The target is flavohemoprotein.

Target sequence: MEQSDSDMVFQSYGRCCNNEEFFKDFYDRFMGSSADIRNLFANTDMKAQRHLLRNGIMQLVLYARGMSDTKLRALGKSHDRTGYNIRPEWYRLWLDALIATLRQHDSEFSPEIEAAWNRAITPGIDIIRQAY

Starting binder: HMTALELIDEIADLLRRNPGLDPEYPAYLREFNENMREYVADGEADRARKVLTSERATYKRRIAAQ

Predicted starting complex, target first:
């Protein structure tokens, strides 16, 4: 058991992230979880939004691997009440959608990998959420 | 000995030399390297070097497992 949480996450994401359907399926789940979230994205260019999601996941993974919180703090500012106004309770829905989409797309997905994702990225999500 | 920028270049070379390893993983690693260049430009080279060293080891391990 020499593989770290962040290594498992990096490999898990790598198996999924070049499949365009991964990001589409994520947003279907996330927007389906709340009418308010669906309304938030009603006039959004979803191709551009999938690119932003890819970068956001990368920043969470990089923080888990030991990079500073500088980019996560910037994400927190852009998502706070003065920016996109992403409600703090929606980050749970976001994480649930991500885990469900990983379970669908990662052929090696397991309870161990799920736990690794939760442990690895929750600290970064908290930085973003707490900026609200 | 290697700086963060030298590690980024080495990982890019490993990607070029192993095009059939895992199409999704080399593309993901390329994106990883570009983010690491940004961290180096922002003054976080020592932290980036540590992370890049670990990633190089991971990629070499995947190459050896083929």
């Amino acid at each position: 058991m020499e593989q770290s949480d962040s290594d498992m996450v990096f490999q898990s994401y790598g198996r999924c992230c070049n499949n365009e359907e991964f990001f589409k399926d994520f947003y279907d789940r996330f927007m389906g979880s709340s009418a308010d979230i669906r309304n938030l994205f009603a006039n959004t260019d979803m191709k551009a939004q999938r690119h932003l999601l890819r970068n956001g996941i990368m920043q969470l993974v990089l923080y888990a691997r030991g990079m500073s919180d500088t980019k996560l703090r910037a994400l927190g500012k852009s998502h706070d009440r003065t920016g996109y106004n992403i409600r703090p309770e929606w980050y749970r829905l976001w994480l649930d959608a991500l885990i469900a989409t990983l379970r669908q797309h990662d052929s090696e997905f397991s309870p161990e990998i799920e736990a690794a994702w939760n442990r690895a990225i929750t600290p970064g999500i908290d930085i973003i959420r707490q900026a609200y | 000995h290697m700086t963060a920028l030298e590690l980024i270049d080495e990982i890019a070379d490993l990607l070029r030399r192993n095009p059939g390893l895992d199409p999704e993983y080399p593309a993901y690693l390329r994106e990883f390297n570009e983010n690491m260049r940004e961290y180096v430009a922002d003054g976080e080279a020592d932290r980036a070097r540590k992370v890049l060293t670990s990633e190089r080891a991971t990629y070499k391990r995947r190459i050896a497992a083929q």

All structures and binding outcomes here are computed predictions, and none has been measured in an experiment.

## Step 1: E31F

What happens when E31F puts an aromatic ring in place of an acid on the binder's second helix?

Result: The mutation is predicted to be neutral, and the starting design remains the running best. F31 keeps contact with target R54 and M58 and adds target N55, but gives up the salt bridge to R54. The gain and loss may cancel.

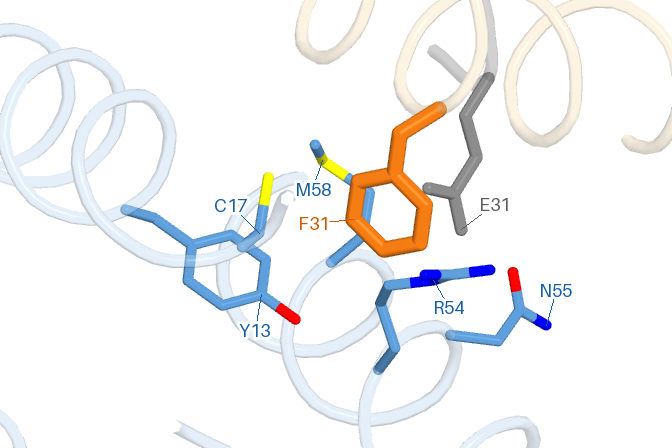
E31F beside target R54, N55 and M58, with the old side chain gray, the new one orange and target residues blue. Throughout, dashed lines are the polar contacts of just the one model drawn; the text goes by what most predictions agree on, which may be fewer bonds.

## Step 2: A48E

How does the binder's third helix take the larger, charged side chain of A48E?

Result: The variant is predicted to bind more weakly and is dropped. A48 only grazes target M67, whereas E48 rests against it, and binder E44 loses a hydrogen bond to target S68. A carboxylate is probably a poor neighbor for nonpolar methionine.

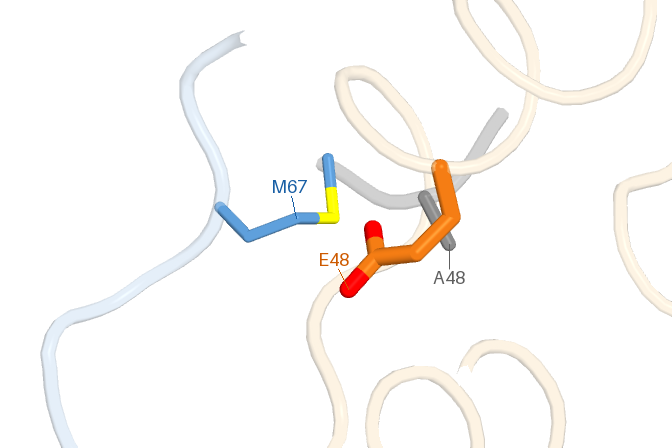
A48E beside target M67.

## Step 3: F32V and N35H

What comes of pairing F32V with N35H, a turn apart on the second helix?

Result: The pair is predicted to be advantageous and enters the running best. V32 keeps contact with target F10 and exchanges target L62 for M58. H35 loses asparagine's hydrogen bond to target Q59 but lies against target N55 and M58 as well as L62. The smaller valine may make room for the histidine ring, though neither mutation can be credited alone.

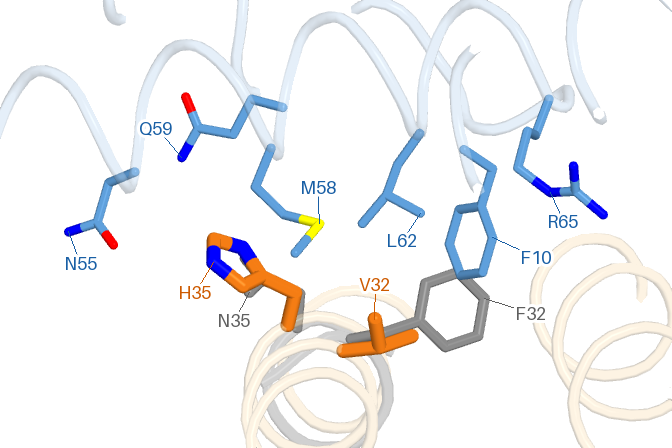
F32V and N35H with target F10, N55, M58, Q59 and L62.

## Step 4: V32F and R47Q

What if V32F restores the phenylalanine while R47Q removes a charge from the third helix?

Result: This is a poorer predicted binder, so V32 and R47 stay. F32 shifts from target M58 back to L62, and binder Y28 loses its hydrogen bond to the backbone of target F10. Q47 preserves arginine's bond to the backbone of target G66. The bulky ring may disturb its neighbors, but the lost charge could also matter.

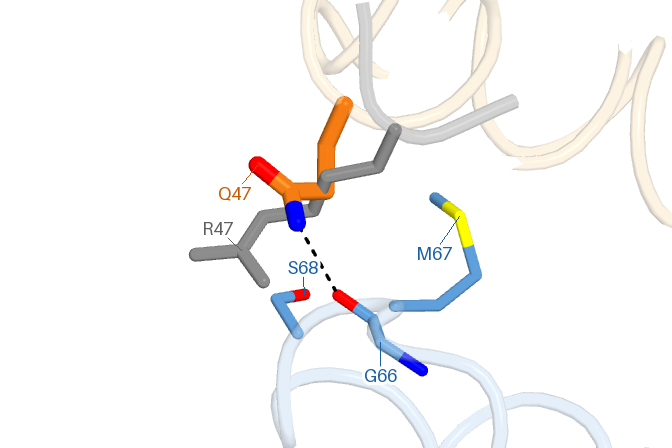
R47Q with target G66, M67 and S68.

## Step 5: E31D and R47E

How does the binder fare when E31D shortens one side chain and R47E reverses another's charge?

Result: Together they are predicted to be deleterious, and neither is kept. D31 retains the salt bridge to target R54 and gains a hydrogen bond to target Y13, but no longer covers target M58. E47 loses the bond to the backbone of target G66, whose carbonyl would need a donor that glutamate lacks. Either loss could contribute.

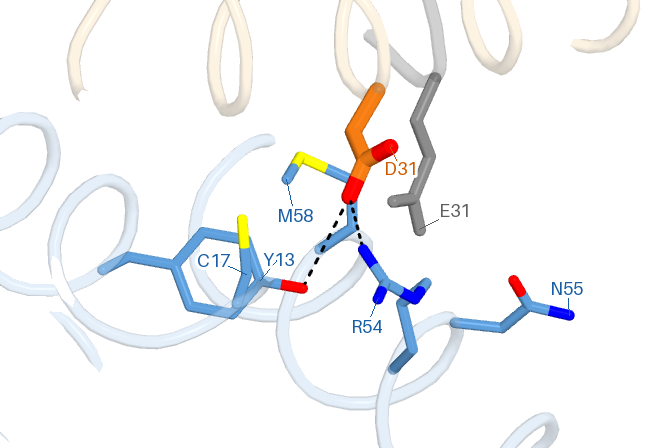
E31D with target Y13, R54 and M58.

## Step 6: Y28F

What does removing a hydroxyl from the second helix with Y28F do?

Result: The mutation is predicted to be tolerated, leaving the running best unchanged. The hydrogen bond to the backbone of target F10 disappears, yet the ring still nestles among target F10, Y13, G14, C17 and M58. This suggests that the ring matters more than its hydroxyl.

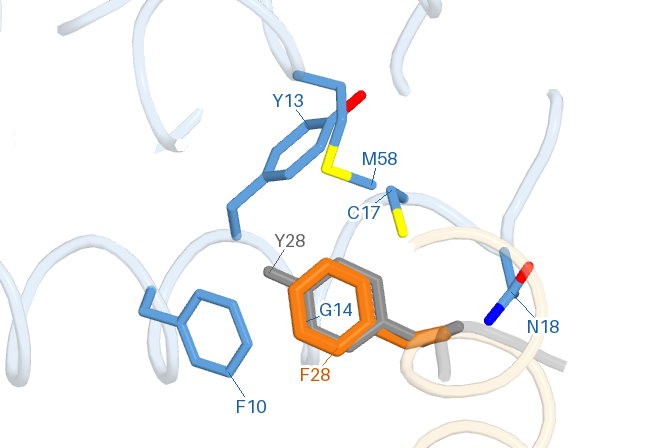
Y28F among target F10, Y13, G14, C17 and M58.

## Step 7: V51W

What follows when V51W places a much larger side chain on the third helix?

Result: Predicted binding is about the same, and V51 stays. Tryptophan reaches target F10 and L62 in addition to R65 and M67. However, hydrogen bonds from binder E44 to target S68 and from binder S54 to target R65 are lost, perhaps offsetting the extra packing.

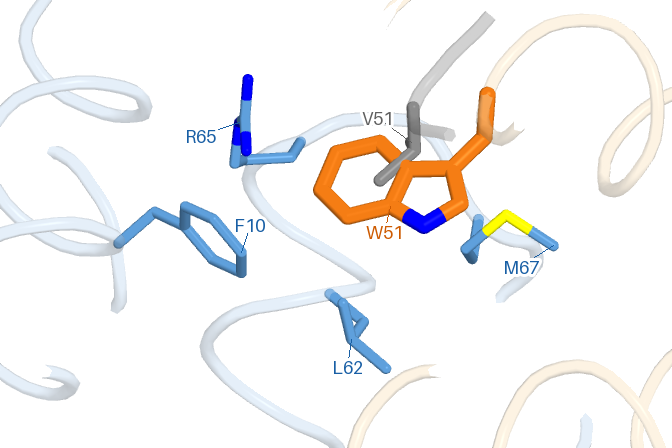
V51W with target F10, L62, R65 and M67.

## Step 8: E24L

How does E24L, a switch from acidic to nonpolar early in the second helix, affect the design?

Result: The variant is inferior by the score and is set aside. A backbone hydrogen bond links E24 with N18 in a target loop, while L24 hardly reaches that residue. Leucine may be left exposed, with little packing to repay the lost bond.

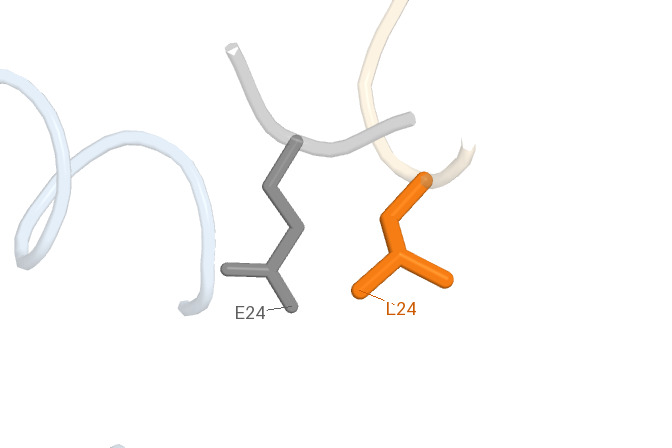
E24L, with the old binder laid onto the new pose and no target residue close enough to draw.

## Step 9: E55L

What about the same exchange on the third helix, E55L?

Result: It is predicted to be neutral and is not carried forward. Binder E55 touches target F10 and forms a salt bridge with target R65, whereas L55 simply leans on both. Nonpolar contact seems to make up for the charge pair.

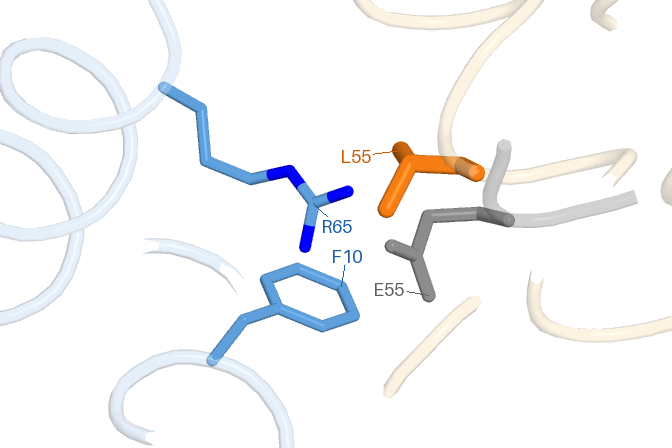
E55L with target F10 and R65.

## Step 10: E55V

Does the shorter valine of E55V behave any differently?

Result: This variant is predicted to bind more tightly and becomes the running best. V55 meets target F10 and R65 just as leucine does, so its own contacts do not explain the difference. Elsewhere, binder H35 and Y39 gain hydrogen bonds to target Q59, and binder E44 trades a bond to the backbone of target S68 for one to target T70. Valine may let the helices settle differently.

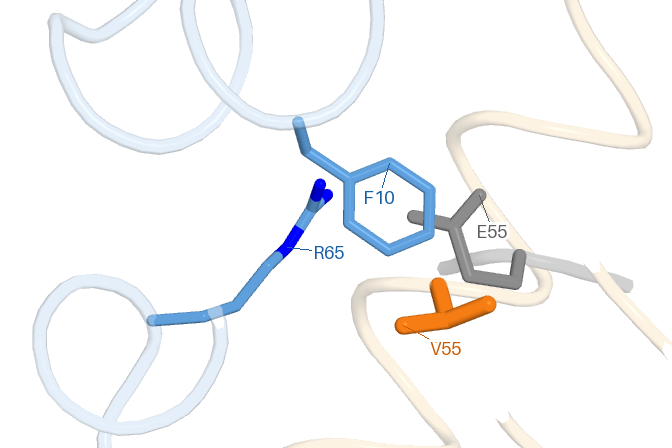
E55V with target F10 and R65.

## Step 11: E31F

What does E31F do in a binder that now carries V32, H35 and V55?

Result: Here it is predicted to be beneficial, and it joins the running best. The salt bridge to target R54 again goes, but the ring now touches target C17 along with R54, N55 and M58. Binder H35 moves its hydrogen bond from target Q59 to N55. The contrast with step 1 suggests that the intervening mutations help the ring fit, so a neutral mutation can be worth retesting in new surroundings.

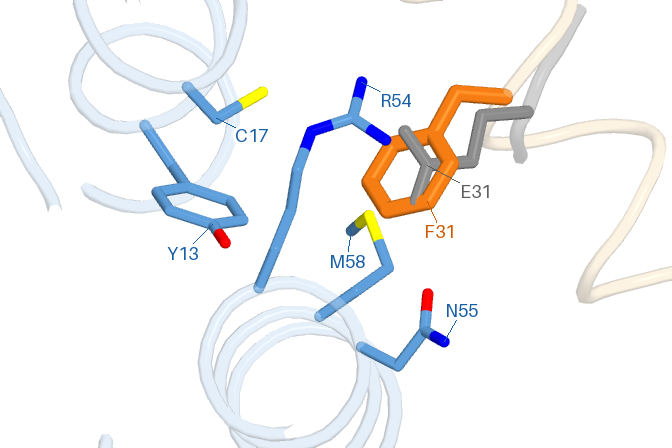
E31F with target C17, R54, N55 and M58.

## Step 12: Y25Q and R47Q

What is the effect of two glutamines, Y25Q on the second helix and R47Q on the third?

Result: The pair is predicted to be tolerated, without displacing the running best. Q25 loses tyrosine's hydrogen bond to target Q11, and Q47 keeps target M67 but lets go of G66 and S68. New hydrogen bonds, including one from binder T58 to target D7, may compensate.

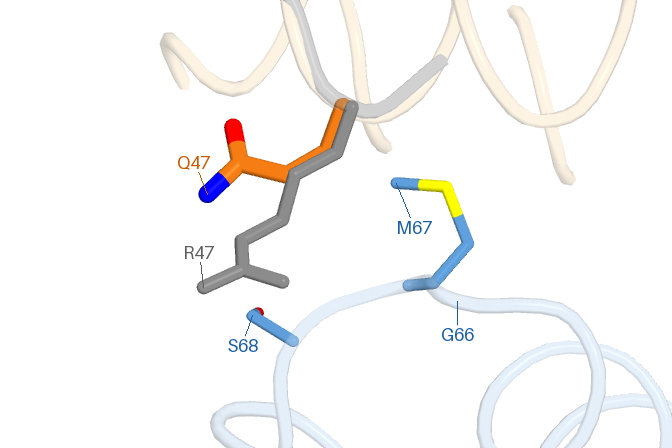
R47Q with target G66, M67 and S68.

## Step 13: Y25F

What if Y25F keeps the ring at that position and removes only the hydroxyl?

Result: The mutation is predicted to be damaging, so Y25 remains. F25 loses the bond to target Q11 and finds no lasting contact. Q25 also loses that bond in the tolerated pair, so the contacts do not fully explain the outcome. An unpartnered nonpolar ring may be less suitable here than a polar group.

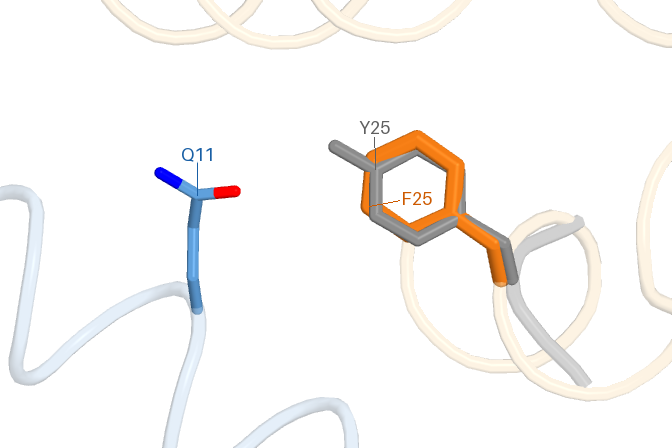
Y25F beside target Q11.

## Step 14: M36W

How does M36W, which enlarges a nonpolar side chain on the second helix, turn out?

Result: The variant is predicted to bind far more weakly and is discarded. W36 touches target L62 and M67 as methionine does, but binder L29 loses target F10, and binder E44 loses target M67 and its bond to the S68 backbone. The rigid indole probably pushes apart surfaces that flexible methionine lets meet.

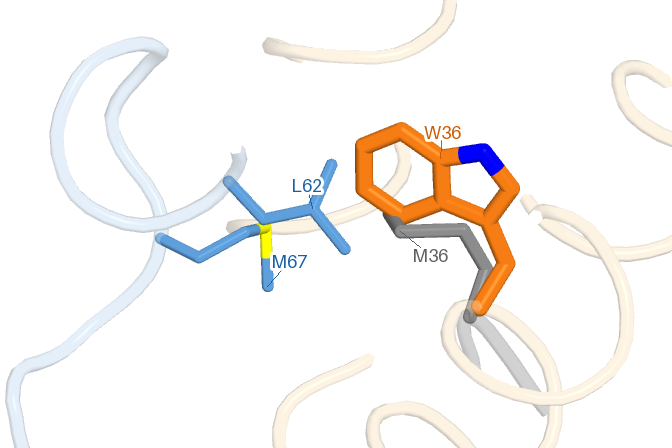
M36W with target L62 and M67.

## Step 15: Y28L

What happens when Y28L exchanges an aromatic side chain for a branched aliphatic one?

Result: This is a far poorer predicted binder, and Y28 is retained. L28 still reaches target F10 and G14 but loses Y13, C17, M58 and the hydrogen bond to the F10 backbone. Since Y28F sheds that bond with little effect, the missing ring is the likelier cause.

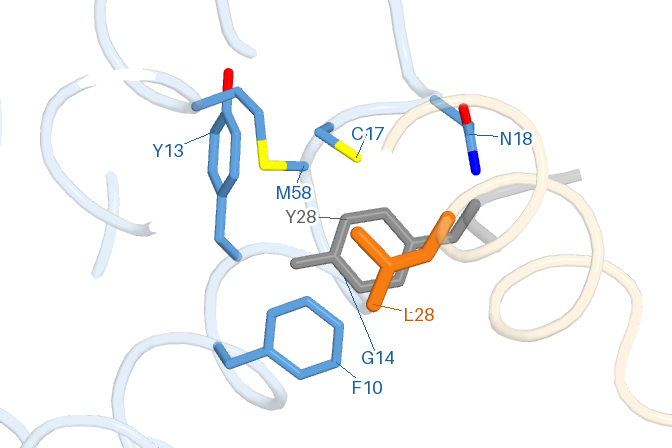
Y28L among target F10, Y13, G14, C17 and M58.

## Step 16: V32L and Y39D

What do V32L, a modest enlargement, and Y39D, a short acid replacing a ring, do to the second helix?

Result: The pair is predicted to be severely deleterious and is not adopted. In the running best, V32 contacts target F10 and M58, and Y39 covers target L62, M67 and K71. The variant cannot be placed reliably on the target, so its contacts are unknown. A charge beside that largely nonpolar patch is a plausible cause, but V32L may contribute.

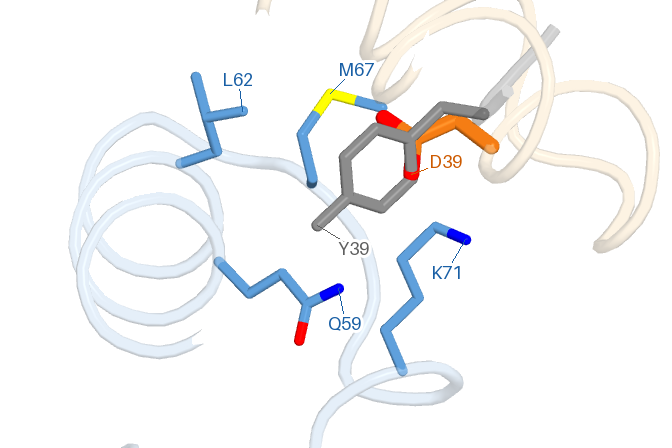
Y39D with target Q59, L62, M67 and K71, the variant laid onto the earlier design's pose.

## What this target wants

The best design overall comes from step 11. It carries E31F, F32V, N35H and E55V, and is a far better predicted binder than the start, with a confidently modelled interface.

Final binder: HMTALELIDEIADLLRRNPGLDPEYPAYLRFVNEHMREYVADGEADRARKVLTSVRATYKRRIAAQ

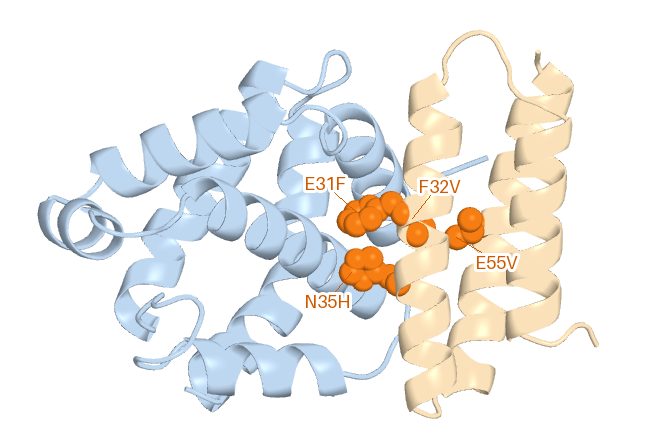
The final complex, with the target pale blue, the binder pale orange and side chains that differ from the start as orange spheres.

The predictions favor a binder whose second helix covers target F10, Y13, C17, M58, L62 and M67 with closely fitted, mostly nonpolar side chains. On the binder, that means an aromatic ring at 28, methionine rather than tryptophan at 36, and valine at 32 paired with histidine at 35. Valine is favored at 55 on the third helix, and phenylalanine at 31 once these are in place. Tyrosine at 39 probably matters too, though it is never changed alone.

Around this core, the best model keeps polar links from binder E24 to target N18, binder E38 and D42 to target K71, and binder E44 and R47 to the target loop from G66 to S68. The predictions favor avoiding leucine at binder positions 24 and 28, phenylalanine at 25, tryptophan at 36 and glutamate at 48, and, less certainly, acids at 39 and 47 beside target M67.